The target is a T9SS type A sorting domain-containing protein from Polaribacter, possibly a single domain of it.

Target sequence: MSTYTNVYADNKNNQIVISKNNDVEINNIALFNILGKKVILWNIKEQKSDYQLDIYKQLPTGVYIVKVNTDKGNINKKVLIE

Starting nanobody, numbered sequentially: QVQLVESGGGLVQAGGSLRLSCAVSGRLDETYAVGWFRQAPGKEREFVATIHWGRDYTLYADSVKGRFTISRDTAKNMVFLQMNSLKIEDTALYYCAVRNLGYPYRPDYPGGYIYWGQGTQVTVSS

Backbone model:
């Protein structure tokens, strides 16, 4: 995948973790269920190399899609939320 | 627009208990968390505790763990802080505040909180 963005679920801390290099700017991140419904939206005000995004809803265990909206296009990553 | 009104402060002897309330006007949903902060004269505002509106998640400052309990009643649109085993150093003006969880700030950072109450004074005497 892209060398400038890494995305995974940290189920121990109930977070989505994103790491990126300086060449990519993130506008927002959204979490979708497998039916394509947006269940969480995070808005980014400051550019950082790392984000720890709280999963602030009680979500069923399952596969979700993290959509990272960037200045270079969208990145979609499958994650398992437990 | 959300408004917050704290109550329940007062004078209490060391070792005693108080329960603070934060009445929230306006509608909160799962995107919000409520926090308690305190400020003693001449000191910076200090994080006390926070609770997510939509899930069973709380976080406490080390200085109050085991003594203070944050809770919420979503039907009444209220947040509470039960303060037990009070110490003289707990004397402060206590504020409740709201942050939007869709903006990833640390829960103990006051600058991430968008609505604040006017505070309720807690004074602990020996």
């Amino acid at each position: 995948m892209s060398t400038y963005t890494n995305v995974y679920a940290d189920n121990k801390n109930n977070q989505i973790v994103i790491s990126k290099n300086n060449d990519v700017e993130i506008n927002n991140i959204a979490l979708f269920n497998i039916l394509g419904k947006k269940v969480i939206l995070w808005n980014i005000k400051e550019q950082k190399s790392d984000y720890q995004l709280d999963i602030y809803k009680q979500l069923p265990t399952g596969v979700y899609i993290v959509k990272v909206n960037t200045d270079k296009g969208n990145i979609n990553k499958k994650v398992l939320i437990e | 627009q959300v408004q917050l009104v704290e109550s329940g402060g007062g004078l209490v002897q060391a070792g005693g208990s108080l329960r603070l309330s934060c009445a929230v006007s306006g509608r909160l949903d799962e995107t919000y968390a409520v926090g308690w902060f305190r400020q003693a004269p001449g000191k910076e505002r200090e994080f006390v505790a926070t609770i997510h509106w939509g899930r069973d998640y709380t976080l406490y400052a080390d200085s109050v763990k085991g003594r203070f309990t944050i809770s919420r009643d979503t039907a009444k649109n209220m947040v509470f802080l039960q303060m037990n085993s009070l110490k003289i150093e707990d004397t402060a003006l206590y504020y409740c505040a709201v942050r939007n969880l869709g903006y990833p700030y640390r829960p103990d950072y006051p600058g991430g909180y968008i609505y604040w109450g006017q505070g309720t004074q807690v004074t602990v005497s020996s």

All structures and changes in binding described here come from prediction, not from measurement.

## Design 1

The binder is modified through Thr31→Val and Tyr103→Gln, and its predicted affinity falls. In the starting design, Thr31 of CDR1 rests against target Tyr56, and Tyr103 of CDR3 lies on target Asn43 and Lys45. The variant cannot be placed reliably on the target. Loss of the aromatic surface may contribute, but the two mutations are not separated.

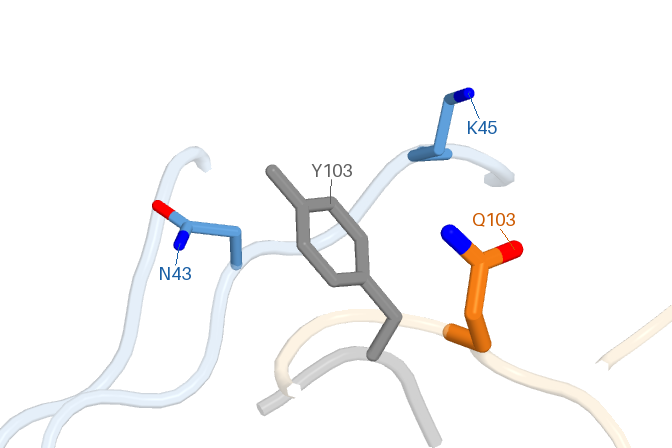
Tyr103→Gln near target Asn43 and Lys45, overlaid on the earlier pose, with the old side chain gray, the new one orange and target residues blue. In every panel, a dashed line is a polar contact in that particular model; the description keeps to bonds found in a majority of the models.

## Design 2

There is reason to expect that Gly54→His with Tyr103→Gln weakens binding. Gly54 of CDR2 only grazes target Tyr56, and the binding mode becomes uncertain. Recurrence of Gln103 casts suspicion on it, although histidine could also crowd the loop.

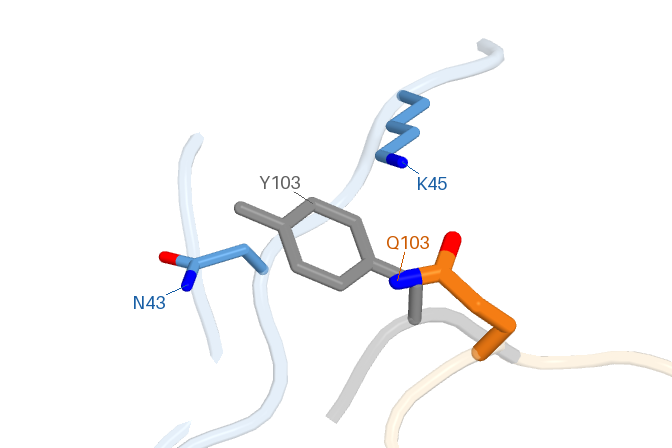
Tyr103→Gln beside target Asn43 and Lys45.

## Design 3

The Gly102→Gln, Pro104→Gln variant is predicted to bind less avidly than the incumbent, still the starting design. Gly102 forms a backbone-to-backbone hydrogen bond with target Asn43, while Pro104 sits on target Ile44 and Leu53. No dependable pose emerges. A flexible, polar glutamine plausibly suits that hydrophobic pair less well than proline.

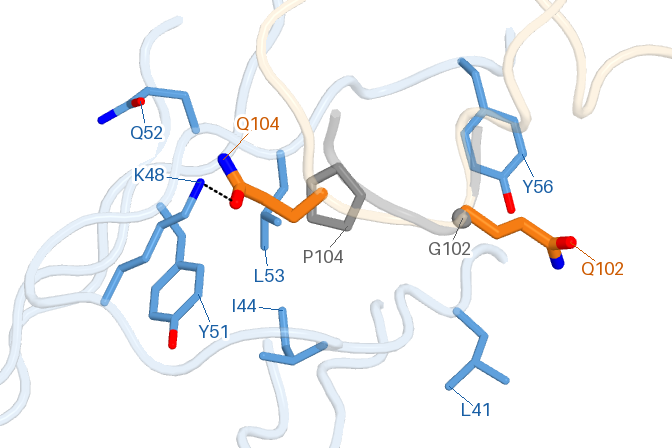
Gly102→Gln and Pro104→Gln with target Leu41, Ile44, Leu53 and Tyr56.

## Design 4

Our model estimates that Gly102→Asn with Tyr103→Phe diminishes binding. Both positions normally meet target Asn43, and the variant has no well-defined placement. Phenylalanine removes only a hydroxyl, so asparagine is the more drastic change, but the contacts cannot assign responsibility.

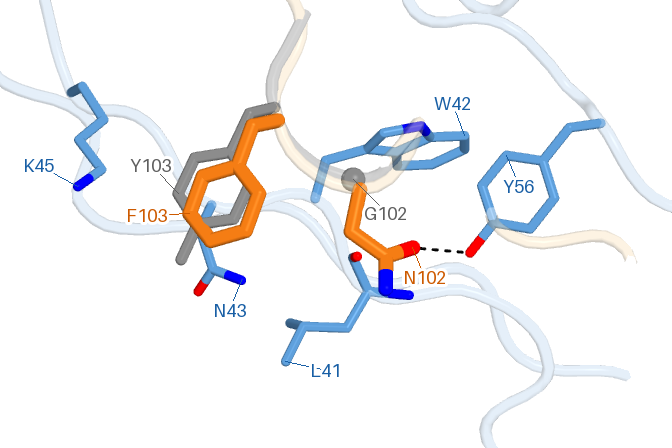
Gly102→Asn and Tyr103→Phe with target Trp42, Asn43, Lys45 and Tyr56.

## Design 5

With His52→Phe and Gly102→Arg, predicted affinity rises sharply. In CDR2, Phe52 retains histidine's contact with target Tyr56 and adds target Asp54. Arg102 keeps the backbone bond to target Asn43 and also reaches Tyr56, so glycine is not required for that bond. A phenyl ring and a long, cationic side chain both suit an aromatic neighbor, and fuller enclosure of Tyr56 may explain their joint effect. Both mutations are carried forward in the new incumbent.

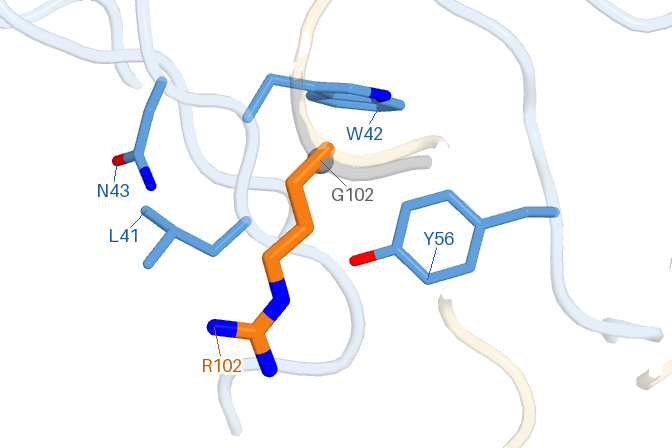
Gly102→Arg with target Leu41, Trp42, Asn43 and Tyr56.

## Design 6

Arg55→Pro with Tyr103→Phe is expected to make binding weaker. Arg55 of CDR2 hydrogen-bonds to the backbone of target Ile55 and lies against target Tyr56 and Lys57. Proline preserves the packing and extends it to target Gln58, but has no donor for the bond. Because Phe103 keeps tyrosine's contacts, the missing bond is the likelier cause.

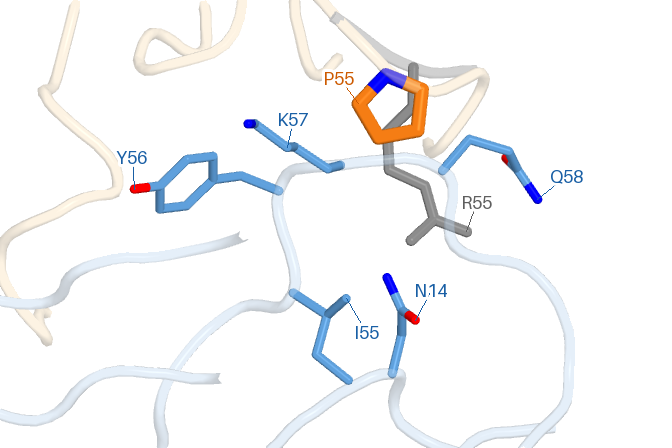
Arg55→Pro with target Ile55, Tyr56, Lys57 and Gln58.

## Design 7

The Tyr103→Gln, Pro104→Arg variant is predicted to bind far less avidly than the incumbent. It replaces both the ring lying on target Asn43 and Lys45 and the proline on target Ile44 and Leu53, and its position becomes unresolved. Two flexible, polar side chains probably substitute poorly for this compact packing surface.

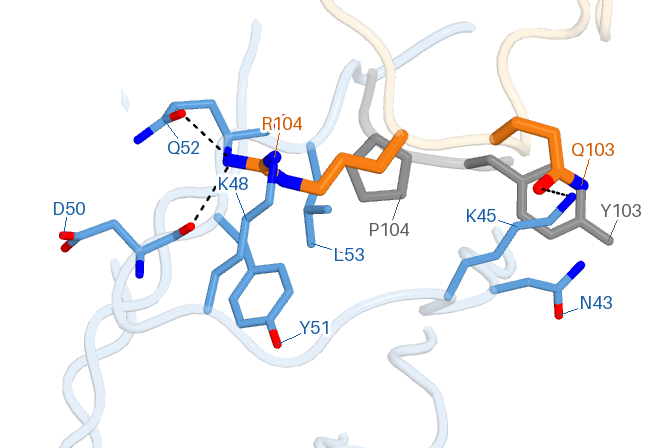
Tyr103→Gln and Pro104→Arg with target Asn43, Lys45, Tyr51 and Leu53.

## Design 8

Our model estimates that Tyr57→Gln with Leu59→Arg, both in CDR2, boosts binding. Tyr57 only brushes target Asn13, whereas Gln57 hydrogen-bonds to target Asn14, a natural pairing of amides. Neither leucine nor arginine at 59 makes a persistent target contact. Binder Glu30 also gains contact with target Tyr56. The added contacts may account for the gain, though an indirect effect of Arg59 remains possible. This design becomes the incumbent.

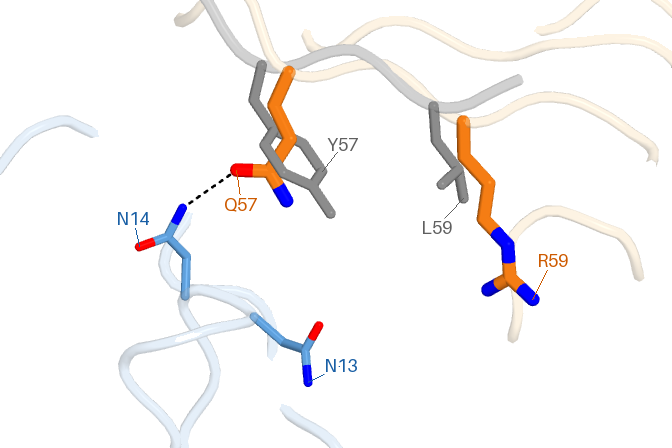
Tyr57→Gln and Leu59→Arg with target Asn13 and Asn14.

## Design 9

The binder is altered through Pro104→Ala and Arg106→Gly in CDR3, and its predicted affinity drops. Ala104 gains a backbone bond with target Asn43 and touches target Tyr51, but leaves target Ile44 and Leu53. Position 106, previously without lasting contact, just skims target Gln15 and Gln52. Binder Arg59 bonds to those same glutamines and binder Leu101 reaches target Asp54, yet binder Glu30 loses its packing and its salt bridge to target Lys57. The binder appears to shift, giving up more than it gains.

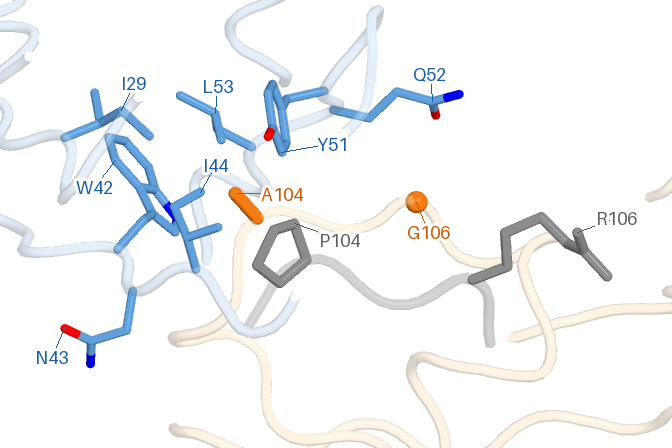
Pro104→Ala and Arg106→Gly with target Asn43, Ile44, Tyr51, Gln52 and Leu53.

## Design 10

There is reason to expect that Leu101→Ile with Arg102→Asn makes binding much weaker. Both original CDR3 side chains lean on target Tyr56, and no credible pose is found without them. Asparagine lacks arginine's reach, while isoleucine branches closer to the backbone than leucine; either could disturb the enclosure of that ring.

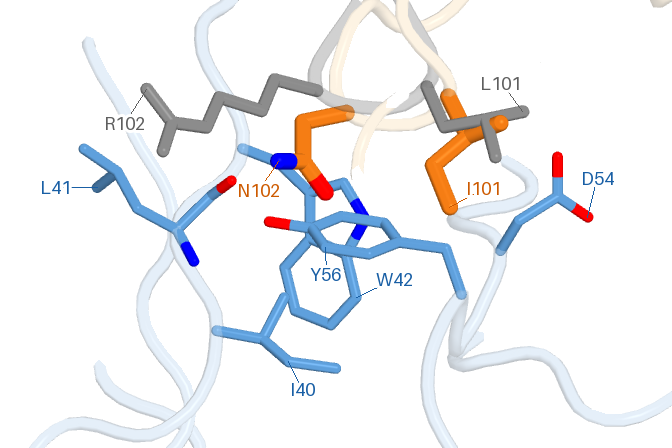
Leu101→Ile and Arg102→Asn, overlaid on the earlier pose, with target Trp42, Asp54 and Tyr56.

## Design 11

The Arg55→Leu, Pro104→Val variant is expected to bind less tightly than the incumbent. Leu55 covers target Tyr56, Lys57 and Gln58 but forfeits arginine's hydrogen bonds to target Ile55 and Gln58. Val104 keeps proline's hydrophobic partners, adding target Trp42 and a backbone bond with target Asn43. Binder Tyr105 gains packing on target Lys45, while binder Glu30 leaves target Tyr56. As in design 6, the lack of a donor at 55 may outweigh the added packing.

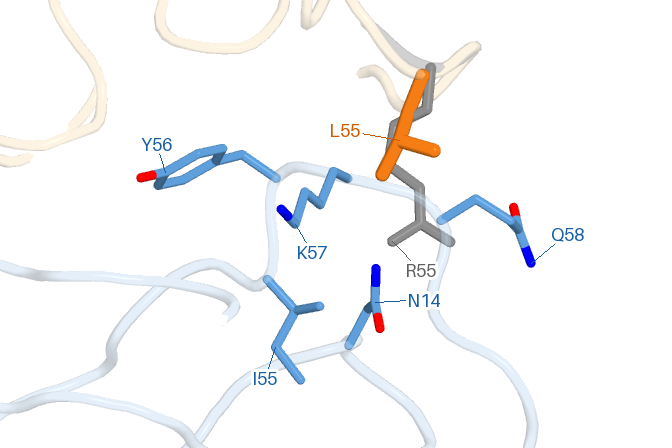
Arg55→Leu with target Ile55, Tyr56, Lys57 and Gln58.

## Design 12

Our model estimates that Arg59→Leu with Pro104→Gly greatly diminishes binding. Arg59 has no stable target contact to lose, whereas glycine removes the ring resting on target Ile44 and Leu53 and frees the CDR3 backbone. The variant has no settled pose. Position 104 is the more probable cause, particularly since earlier designs dock with Leu59.

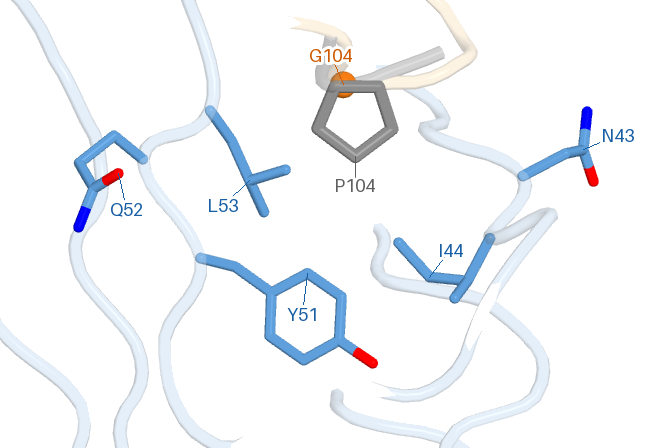
Pro104→Gly with target Asn43, Ile44, Tyr51 and Leu53.

## Design 13

With Phe52→Met and Pro104→Phe, predicted affinity falls steeply. Met52 still contacts target Asp54 and Tyr56. Phe104 bonds through its backbone to target Asn43 and spreads over target Lys48, Tyr51, Gln52 and Leu53, but leaves target Ile44. Binder Gln57 gains a bond to the target Asn13 backbone and binder Arg59 a salt bridge with Asp54, while binder Thr31 loses Tyr56. These contacts do not explain so large a decline; losing the ring at 52 or proline's rigidity may matter.

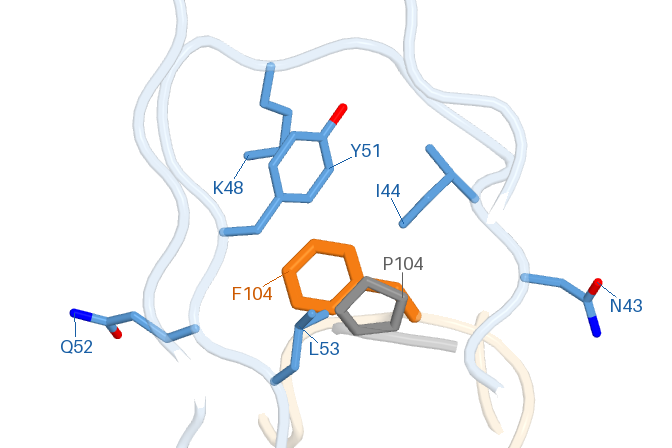
Pro104→Phe with target Ile44, Lys48, Tyr51, Gln52 and Leu53.

## Design 14

Leu101→Gly with Tyr105→Pro is expected to weaken binding greatly. Leu101 rests on target Tyr56, whereas Tyr105 is only marginally in contact with target Lys45 and Glu46. The resulting complex is too uncertain to interpret. Glycine removes a hydrophobic contact, and a second consecutive proline could reshape CDR3.

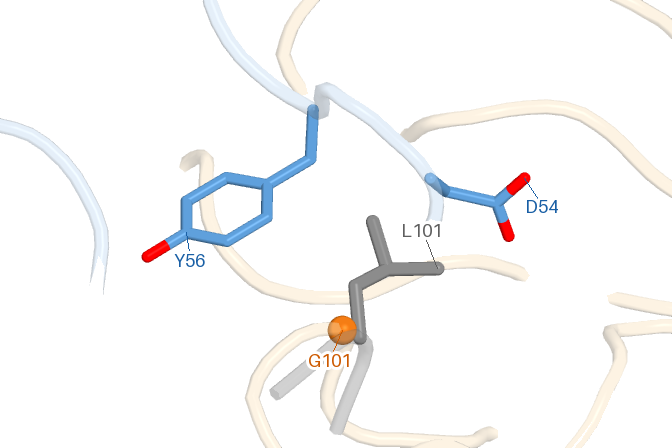
Leu101→Gly with target Asp54 and Tyr56.

## Design 15

The Thr31→Arg, Arg55→Lys variant is predicted to bind less avidly than the incumbent. Arg31 scarcely reaches target Tyr56, against which threonine fits. Lys55 keeps the bond to the target Ile55 backbone but loses the packing on target Tyr56 and Lys57 and the bond to target Gln58. A charged donor at 55 thus seems insufficient, although the loss at 31 may share responsibility.

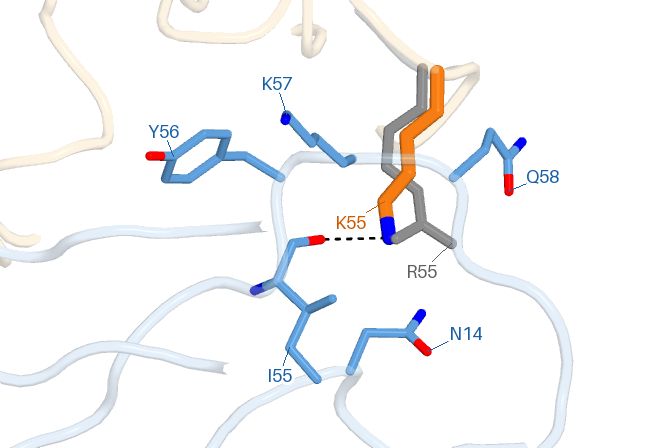
Arg55→Lys with target Ile55, Tyr56, Lys57 and Gln58.

## Design 16

Our model estimates that Arg55→Tyr with Gln57→Tyr boosts binding. Tyr55 retains the bond to the target Ile55 backbone and lies across target Tyr56, Lys57 and Gln58, trading the hydrogen bond to Gln58 for one to target Asn14. The restored Tyr57 gives up glutamine's bond to Asn14, but packs against it and bonds to the target Asn13 backbone. Binder Leu101 gains target Asp54 and binder Pro104 gains target Tyr51, while binder Glu30 leaves Tyr56. Tyrosine's combination of broad ring and hydroxyl plausibly supplies both packing and polar contacts. Both mutations pass into the new incumbent.

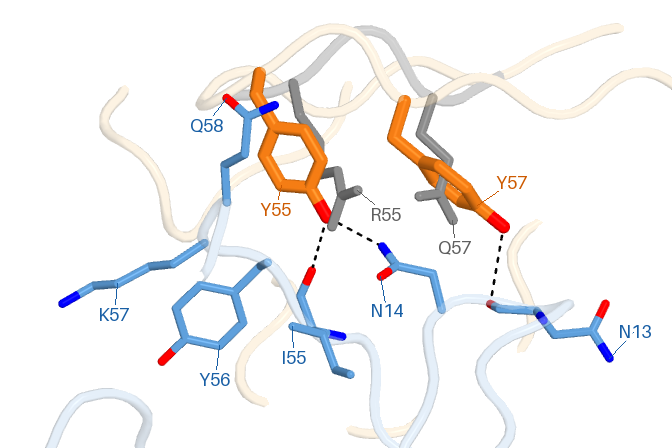
Arg55→Tyr and Gln57→Tyr with target Asn13, Asn14, Ile55, Tyr56, Lys57 and Gln58.

## Design 17

The binder is modified through Tyr57→Val and Arg99→Pro, and its predicted affinity falls markedly. Tyr57 engages target Asn13 and Asn14, and Arg99 of CDR3 forms a salt bridge with target Asp54. Neither replacement offers a polar side chain, and no reliable pose remains. Either loss, or distortion of the loop by proline, could be responsible.

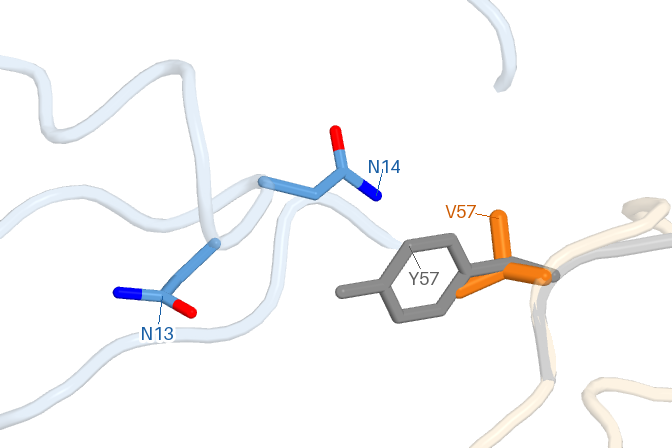
Tyr57→Val, overlaid on the earlier pose, with target Asn13 and Asn14.

## Final design and target preferences

Design 16 is the best overall, with a confidently modelled interface and far stronger predicted binding than the start. Its net mutations are His52→Phe, Arg55→Tyr, Leu59→Arg and Gly102→Arg.

Final sequence: QVQLVESGGGLVQAGGSLRLSCAVSGRLDETYAVGWFRQAPGKEREFVATIFWGYDYTRYADSVKGRFTISRDTAKNMVFLQMNSLKIEDTALYYCAVRNLRYPYRPDYPGGYIYWGQGTQVTVSS

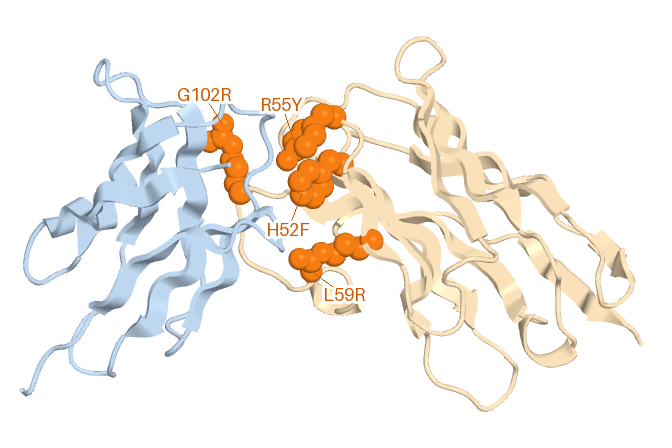
The final complex, with the target pale blue, the binder pale orange and side chains that differ from the start as orange spheres.

The predictions favor a binder that surrounds target Tyr56, here with Thr31, Phe52, Tyr55, Leu101 and Arg102. Binder position 55 does best with a large side chain that both packs and hydrogen-bonds to the target Ile55 backbone. Hydrogen-bonding residues suit the target Asn13–Asn14 edge, which binder Tyr55, Tyr57 and Arg59 reach in the final model. Complementary charges flank the site, with binder Glu30 paired to target Lys57 and binder Arg99 to target Asp54.

In CDR3, the predictions favor a backbone bond from position 102 to target Asn43, an aromatic ring at 103 over target Asn43 and Lys45, and proline at 104 against target Ile44, Tyr51 and Leu53. They disfavor glutamine at 103, short side chains or glutamine at 102, nonpolar residues at 55, and every tested replacement of Leu101 or Pro104, even where new contacts form. Because all mutations are made in pairs, these single-position preferences remain inferences.